Mutations in a minibinder against a Rhodococcus GreA/GreB family elongation factor

The target is a GreA/GreB family elongation factor from Rhodococcus.

Target sequence: MAESDASKTNDRDIAGPGSAVTVMFDGDEKDVDTFVLVEHAMESSGRTCSTASPLGAALDGSRVRDVRTYSLPSGAESTVTILGITWP

Starting binder sequence: NKKKEEKKLIKNAVKKAKKIIKKYFKYGIPPIKEKKIEKEIFQLFKFTGLPYRDIRRIISELFEEIKKQQ

This is the structural model for those sequences.
Amino acid sequence: MAESDASKTNDRDIAGPGSAVTVMFDGDEKDVDTFVLVEHAMESSGRTCSTASPLGAALDGSRVRDVRTYSLPSGAESTVTILGITWP
Amino acid sequence: NKKKEEKKLIKNAVKKAKKIIKKYFKYGIPPIKEKKIEKEIFQLFKFTGLPYRDIRRIISELFEEIKKQQ
Repeated sequence: MAESDASKTNDRDIAGPGSAVTVMFDGDEKDVDTFVLVEHAMESSGRTCSTASPLGAALDGSRVRDVRTYSLPSGAESTVTILGITWP
Repeated sequence: NKKKEEKKLIKNAVKKAKKIIKKYFKYGIPPIKEKKIEKEIFQLFKFTGLPYRDIRRIISELFEEIKKQQ
């Protein structure tokens, strides 16, 4: 099997910094939101999520239909289902 | 490394938040109280890159955790 240069992470099907990721929290179809992943935190917001944060780390490298779990520093756990990934 | 620094910011914000919350339960807070305290604590997370939903959840859970300890 021939190996290709496509091993790089520029695939638009994979979430990464600059992508907008739509997720469903904890299997709750009413708890859906969209975050733009950012590599460096500038300021916390309702729209962006740093890849260093628990949520951002869970989204980084994900694909649609992935189910990822992350923990907050408080000890709480949340599960996200990736519903969509959009690159500009 | 940027991710390491940002994780450190989150840990530091949690540590500072716990100190403020513990003071609240130990000594009481002057009459300009709940809303101002929540706003002060929220500001500790301003540059952590956390989404607002996670900041609010962290704060709420820290309050509950420390409330149980009295």

All structures and binding effects described here are computed rather than measured, and may be mistaken.

Round 1 introduces p.Arg57Ile into the starting binder, the initial template, and predicted binding is reduced. In helix 3, Arg57 lies against target Leu72 and hydrogen bonds to target Ser78 and the Glu77 backbone. Isoleucine is shorter and its side chain cannot form these bonds, which probably accounts for the loss, although the mutant cannot be placed reliably on the target. The template keeps Arg57.

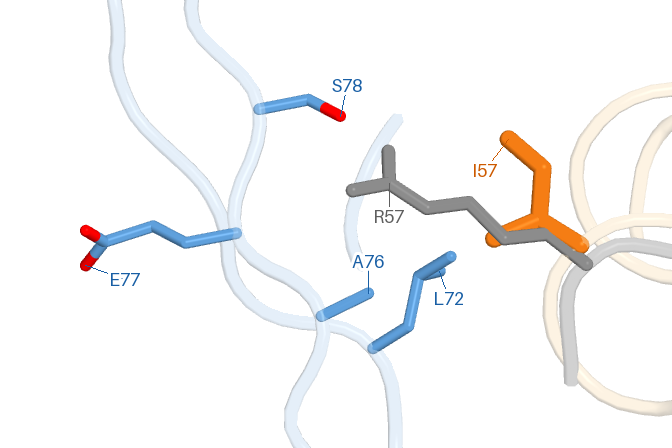
The p.Arg57Ile site, with the old side chain in gray, the new one in orange, and target Leu72, Ala76, Glu77 and Ser78 in blue. Throughout, dashed lines are the polar contacts of just the one model drawn; the discussion ignores those that don't recur across predictions.

Round 2 combines p.Val14Glu, p.Gly49Tyr and p.Ile58Phe, giving a much poorer predicted binder. In the template, Val14 of helix 1 and Ile58 of helix 3 both meet target Pro73, while the backbone of loop residue Gly49 bonds to target Ser44 and Ser50. A charge beside the proline or an aromatic ring at either other site could disturb this fit. With no dependable model of the complex, the cause stays open, and all three are dropped.

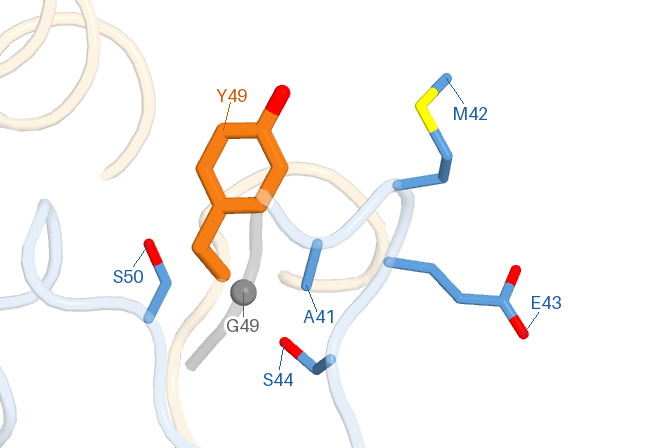
Binder p.Gly49Tyr beside target Ala41, Met42, Glu43, Ser44 and Ser50.

Round 3 makes p.Glu61Asp in helix 3, which is predicted to be advantageous. Both acids touch target Ser74 and hydrogen bond to it. Elsewhere, binder Lys2 loses contact with target His40, and binder Lys3 loses its salt bridge to target Asp60. The contacts do not explain the gain, though the shorter aspartate may give up less freedom in making the same bond. Asp61 enters the template.

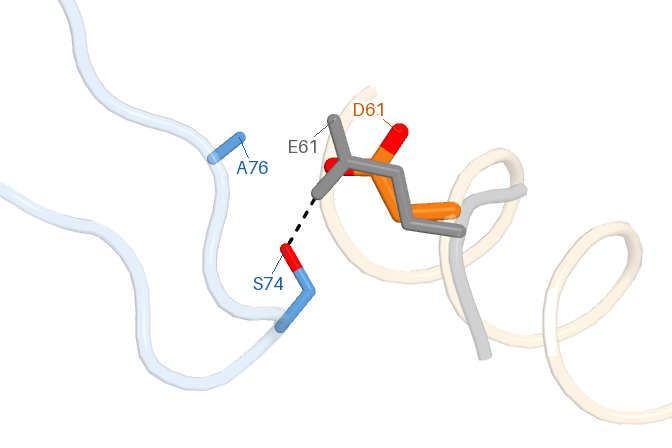
Binder p.Glu61Asp with target Ser74 and Ala76.

In round 4, p.Phe45Asn, p.Asp54Met and p.Asp61His together are predicted to diminish binding sharply. The template's Phe45, in helix 2, bonds through its backbone to target Ser44, while its Asp54 and Asp61 bond to target Tyr70 and Ser74, respectively. Aspartate is a good partner for such hydroxyl groups, so removing either could be costly. The mutant's placement is uncertain and no single mutation can be blamed. None is kept.

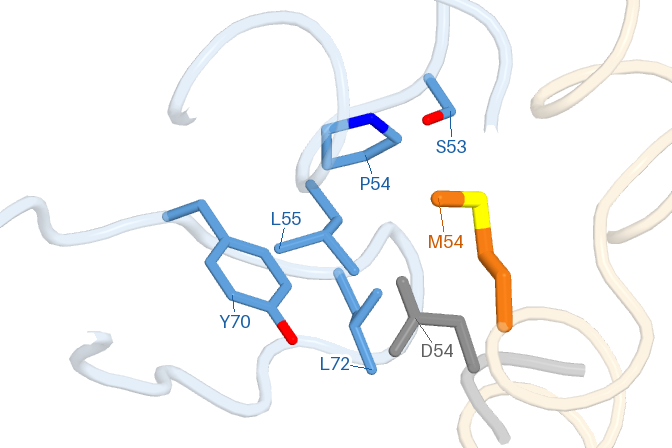
Binder p.Asp54Met, overlaid on the template's pose, near target Pro54, Leu55, Tyr70 and Leu72.

Round 5 brings p.Phe45Met, p.Phe47Asp and p.Asp54Leu, and the result is expected to be a much weaker binder. Binder Phe47, in the loop, rests against target Glu43, where an aspartate might be repelled. Leucine at binder position 54 also cannot keep the side-chain bond to target Tyr70. Both explanations are inferences from the template, since the mutant has no well-defined bound arrangement. The set is discarded.

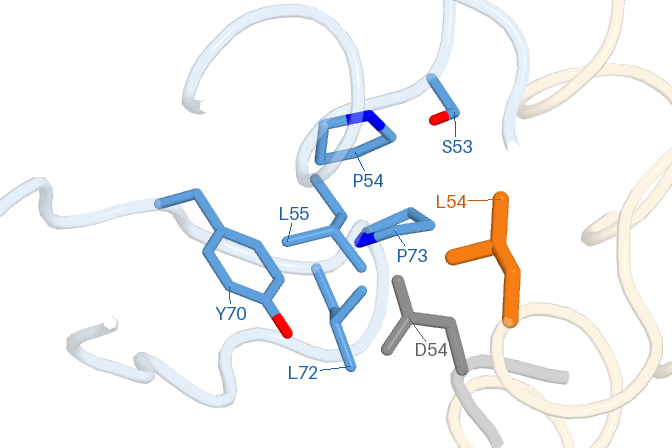
Binder p.Asp54Leu, superimposed on the template's pose, near target Leu55, Tyr70, Leu72 and Pro73.

Round 6 tests p.Gly49His alone, and predicted binding is greatly reduced. Gly49 brings the binder loop close enough for backbone hydrogen bonds to target Ser44 and Ser50, whereas the histidine variant yields no trustworthy complex. A rigid ring may be hard to accommodate here, which would also fit the tyrosine in round 2. The template retains glycine.

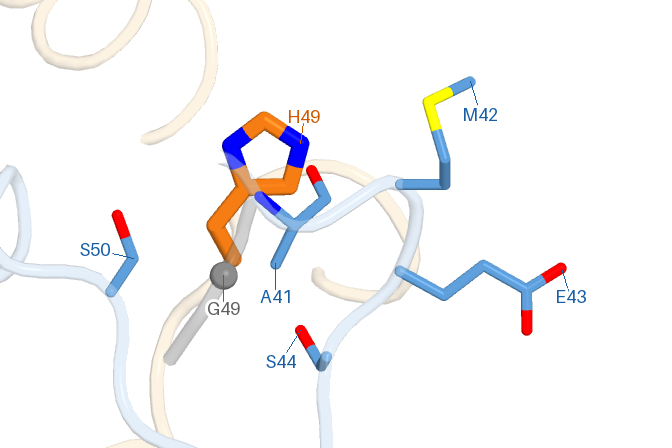
Binder p.Gly49His among target Ala41, Met42, Glu43, Ser44 and Ser50.

Round 7 introduces p.Ile58Thr, which is predicted to boost binding substantially. Ile58 touches target Leu72 and Pro73, while threonine touches Pro73 and Ser74. Binder Ile10 and Leu50 now also reach target Pro73, and binder Lys2 replaces Glu6 against target His40. A smaller, more polar side chain may suit the serine and let neighboring binder residues close around the proline, though no new hydrogen bond is seen. Thr58 is carried forward.

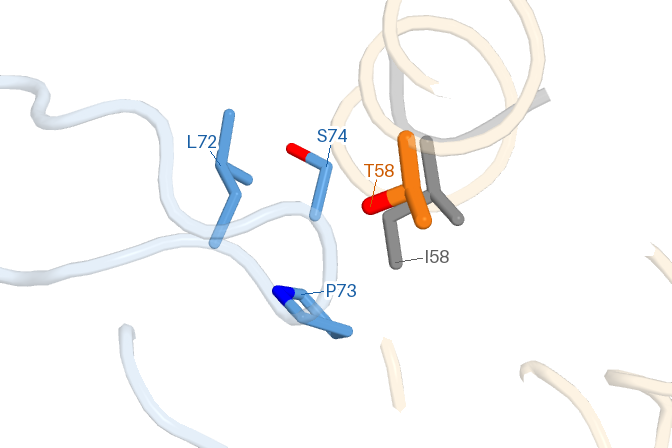
Binder p.Ile58Thr facing target Leu72, Pro73 and Ser74.

With p.Lys2Asn in round 8, predicted binding is essentially unchanged. At the start of helix 1, asparagine preserves the lysine's contact with target His40 and adds a hydrogen bond to it. A bond so near the end of the chain may gain little over bonding to water. The template stays as it is.

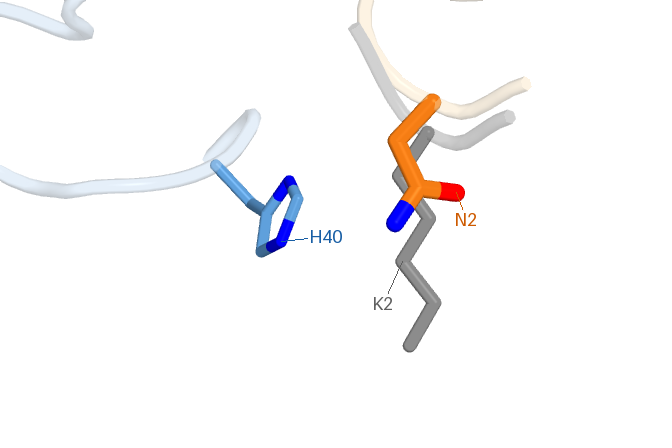
Binder p.Lys2Asn next to target His40.

Round 9 makes p.Pro51Ser, producing a poorer predicted binder. Pro51 sits in the loop just before helix 3, against target Phe35 and Cys49, and serine keeps only the Phe35 contact. Binder Leu50 also loses target Ser53, and binder Arg53 loses target Phe35. Proline's nonpolar ring probably both fills this hydrophobic patch and steadies its neighbors. It remains in the template.

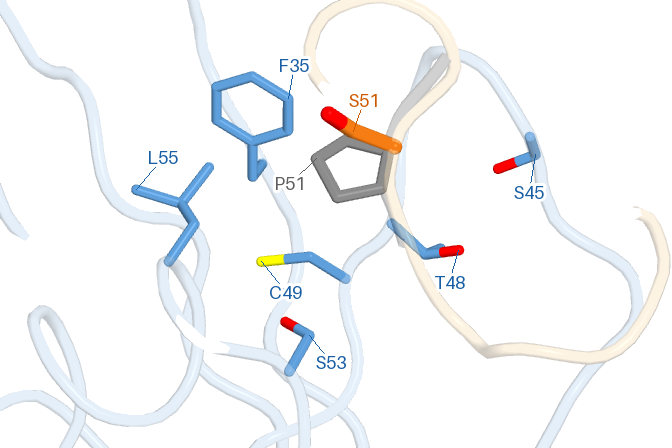
Binder p.Pro51Ser with target Phe35, Cys49, Ser53 and Leu55.

Round 10 combines p.Leu44Phe, p.Tyr52Ser and p.Ser60Arg, which are predicted to be tolerated, with no clear gain. Binder positions 44 and 60 have no consistent target contact before or after. Tyr52, at the start of helix 3, lies along target Ser44, Ser45 and Gly46 and shares a backbone bond with Ser45, while serine only grazes this stretch. Binder Thr48 and Gly49 lose bonds to target Ser44, and binder Leu50 gains contact with target Pro54. The contacts do not explain why these losses cost so little. The mutations are not adopted.

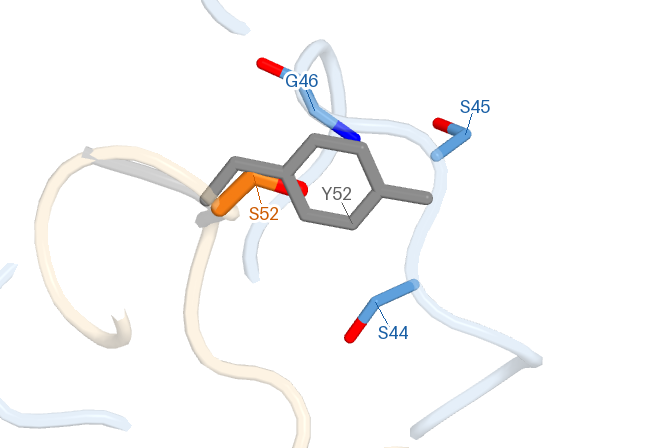
Binder p.Tyr52Ser alongside target Ser44, Ser45 and Gly46.

Round 11 alters the loop with p.Phe47Ile, p.Gly49Ala and p.Leu50Val, leaving predicted binding about the same. Ile47 gives up the contacts with target Met42 and Glu43, Ala49 only brushes the glycine's bonding partners, and Val50 keeps target Pro73 but loses Ser53. Binder Glu6 and Phe45 also lose hydrogen bonds. In possible compensation, binder Thr48 gains a backbone bond to target Ser44, and binder Ile10 and Phe45 reach target Pro54 and Pro73, respectively. The template is retained.

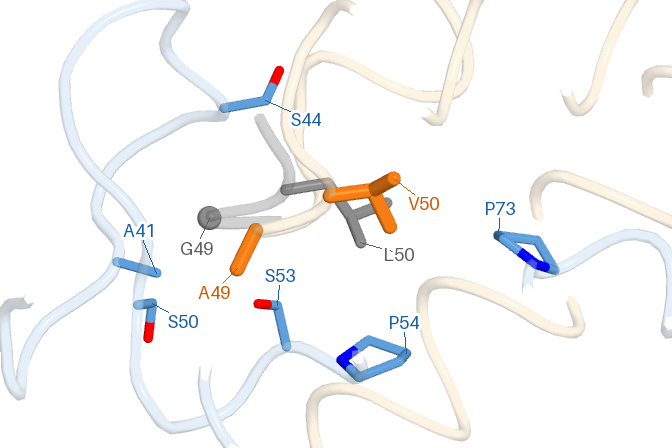
Binder p.Leu50Val and p.Gly49Ala near target Ser44, Ser50, Ser53 and Pro73.

In round 12, p.Lys46Leu is predicted to be neutral for binding. The lysine's contact with target Glu43 disappears, but leucine keeps the backbone hydrogen bonds to target Ser44, and binder Glu6 regains contact with target His40. This loop position seems to have little need of a positive charge, despite the nearby acid. Lys46 stays.

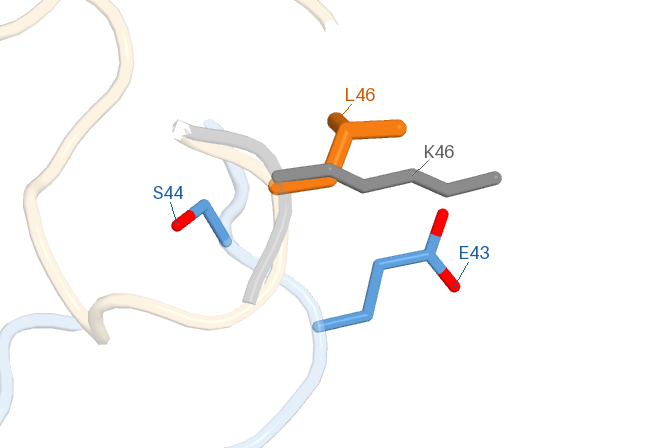
Binder p.Lys46Leu beside target Glu43 and Ser44.

Round 13 tests p.Gly49Leu, and predicted binding is roughly unchanged. Leucine exchanges the glycine's backbone bonds for contacts with target Ala41, Met42, Glu43 and Ser50. Neighboring loop residues gain a backbone bond to target Ser44 and contacts with target Pro54 and Leu55, while helix 1 loses some of its own interactions. Size alone therefore seems not to explain round 6. Leucine may adapt where a ring cannot, or Thr58, absent in that round, may make the template more forgiving. Glycine is kept.

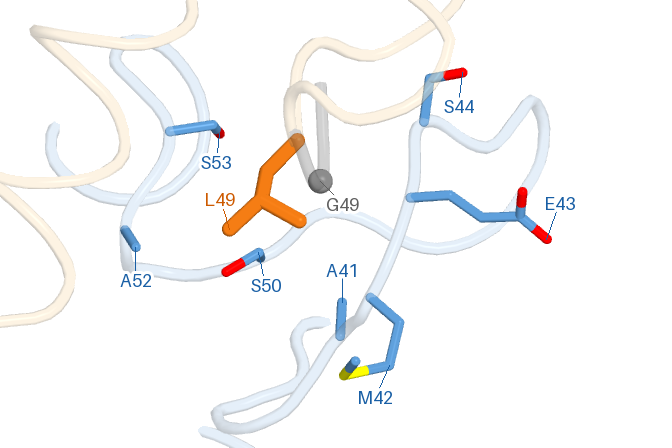
Binder p.Gly49Leu among target Ala41, Met42, Glu43, Ser44 and Ser50.

Round 14 joins p.Glu6Arg, p.Lys46His and p.Asp61Ser, a combination predicted to be severely damaging. In the template, Glu6 bonds to target Ser50 and touches Ala52, Lys46 meets target Glu43 and Ser44, and Asp61 bonds to target Ser74. A long arginine may crowd the first site, or serine may be a poor substitute for aspartate at the last. The mutant cannot be positioned with confidence and the effects cannot be separated. All three are left behind.

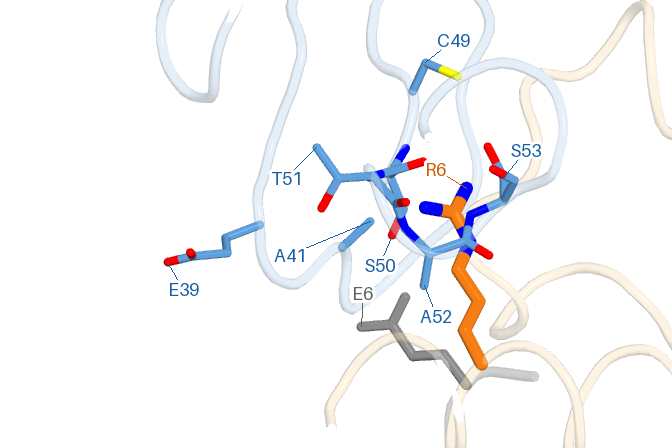
Binder p.Glu6Arg, overlaid on the template's pose, near target Glu39, Ala41, Ser50 and Ala52.

Round 15 joins p.Lys2Asn, p.Glu6Val and p.Leu50Met, and the result is expected to be a stronger binder. Asn2 stays against target His40 and bonds to the backbone of Glu39 and Ala41. Val6 gives up the bond to target Ser50 and sits against Ala41 and Ala52, a reasonable match for a small nonpolar side chain. Met50 keeps the backbone bond to target Ser44 and the Pro73 contact, but loses Ser53.

Elsewhere, binder Ile10 reaches target Pro54, binder Gly49 gains a backbone bond to target Met42, and binder Lys3 leaves target Thr51. Since Asn2 alone makes little difference, the gain probably needs at least one of the other mutations. All three enter the template.

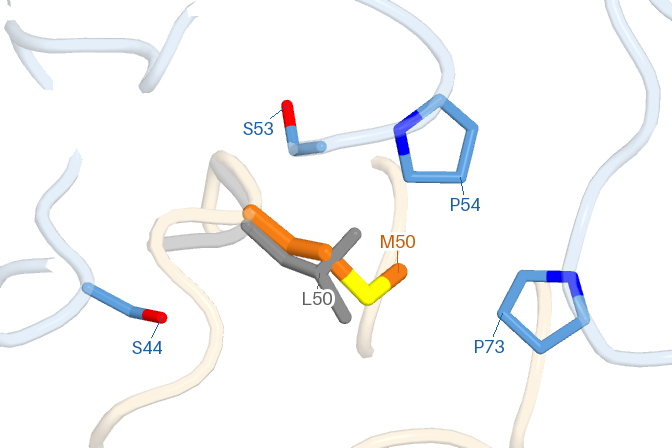
Binder p.Leu50Met with target Ser44, Ser53, Pro54 and Pro73.

Round 16 makes p.Glu65Gln, with no appreciable change in predicted binding. Late in helix 3, Glu65 only skims target Ser74, whereas glutamine donates a hydrogen bond to its backbone. Binder Asn2 meanwhile loses its bond to target Ala41, so the changes may cancel, or both may be minor. The template keeps Glu65.

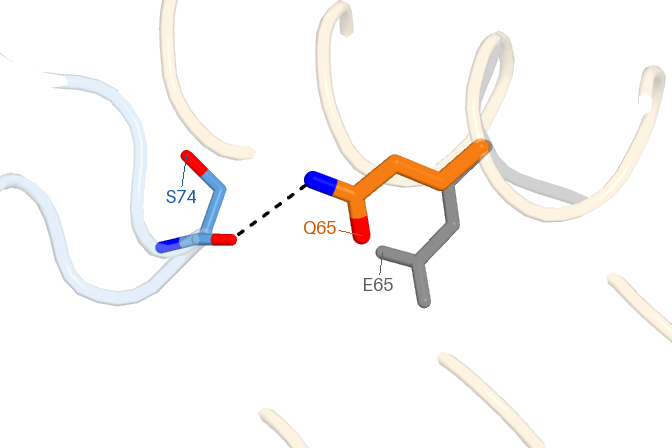
Binder p.Glu65Gln next to target Ser74.

Round 17 combines p.Lys4Glu, p.Leu44Phe and p.Phe47Gly, and predicted binding is about level with the template's. Binder positions 4 and 44 make no lasting target contact in either form. Gly47 loses the phenylalanine's contact with target Glu43 and scarcely reaches Ala41. Bonds from binder Lys46 to target Ser44 and from binder Asn2 to target Ala41 also disappear. No new contact clearly offsets this, suggesting that these interactions are dispensable here. The set is not carried forward.

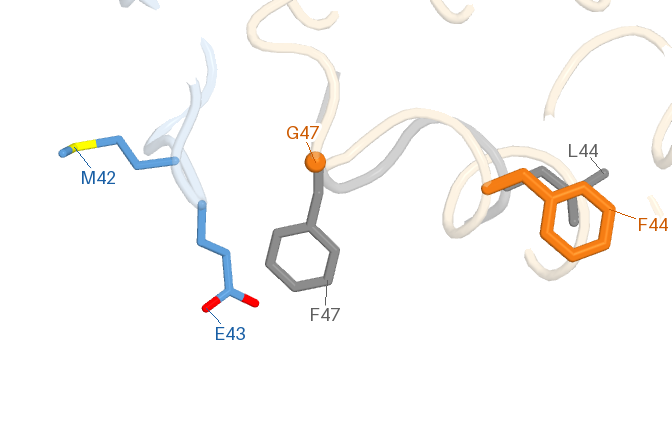
Binder p.Phe47Gly and p.Leu44Phe with target Met42 and Glu43.

The best design overall is the template from round 15, carrying p.Lys2Asn, p.Glu6Val, p.Leu50Met, p.Ile58Thr and p.Glu61Asp. It is expected to be a much stronger binder than the starting design, and its interface is modelled with confidence.

Final binder sequence: NNKKEVKKLIKNAVKKAKKIIKKYFKYGIPPIKEKKIEKEIFQLFKFTGMPYRDIRRTISDLFEEIKKQQ

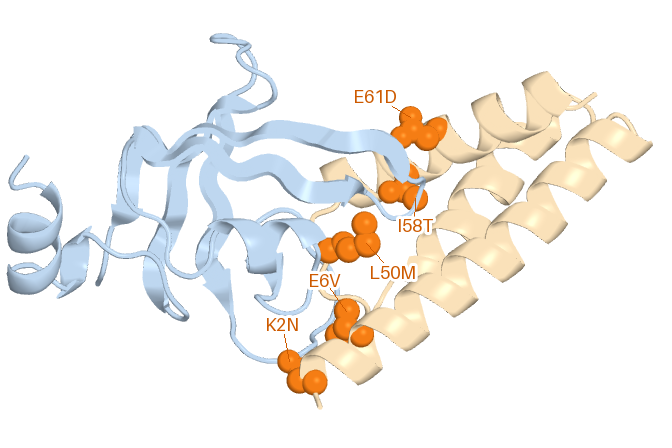
The whole final complex, with the target in pale blue, the binder in pale orange and the side chains that differ from the start as orange spheres.

The predictions favor a binder whose loop follows target Met42 to Ser45 and Ser50 largely through backbone hydrogen bonds, with helix 3 supplying specific side chains. Single mutations give the clearest support to four binder residues: proline at 51 against target Phe35 and Cys49, a long, hydrogen-bonding arginine at 57, a small threonine at 58 beside target Pro73 and Ser74, and a short acid at 61 bonding to target Ser74. In the final model, binder Arg57 reaches target Ser78 and forms a salt bridge with Asp26, binder Arg53 pairs with target Asp31, and binder Asp54 bonds to target Tyr70. Arg53 is untested, and Asp54 is replaced only in combinations, both predicted to be very damaging.

On less direct evidence, the predictions favor nonpolar binder residues at 10, 14 and 50 around target Pro73, and valine at 6 against target Ala41 and Ala52, accompanied by binder Asn2 and Met50. Binder positions 4, 44, 46, 47, 52, 60 and 65 each accept at least one substitution with little predicted effect, and position 49 accepts alanine or leucine in the Thr58 background. The predictions argue against histidine, and possibly other rings, at 49, serine at 51 and a short hydrophobic residue at 57. An added hydrogen bond at the edge of the interface, as at binder position 2 or 65, is not by itself enough to improve predicted binding.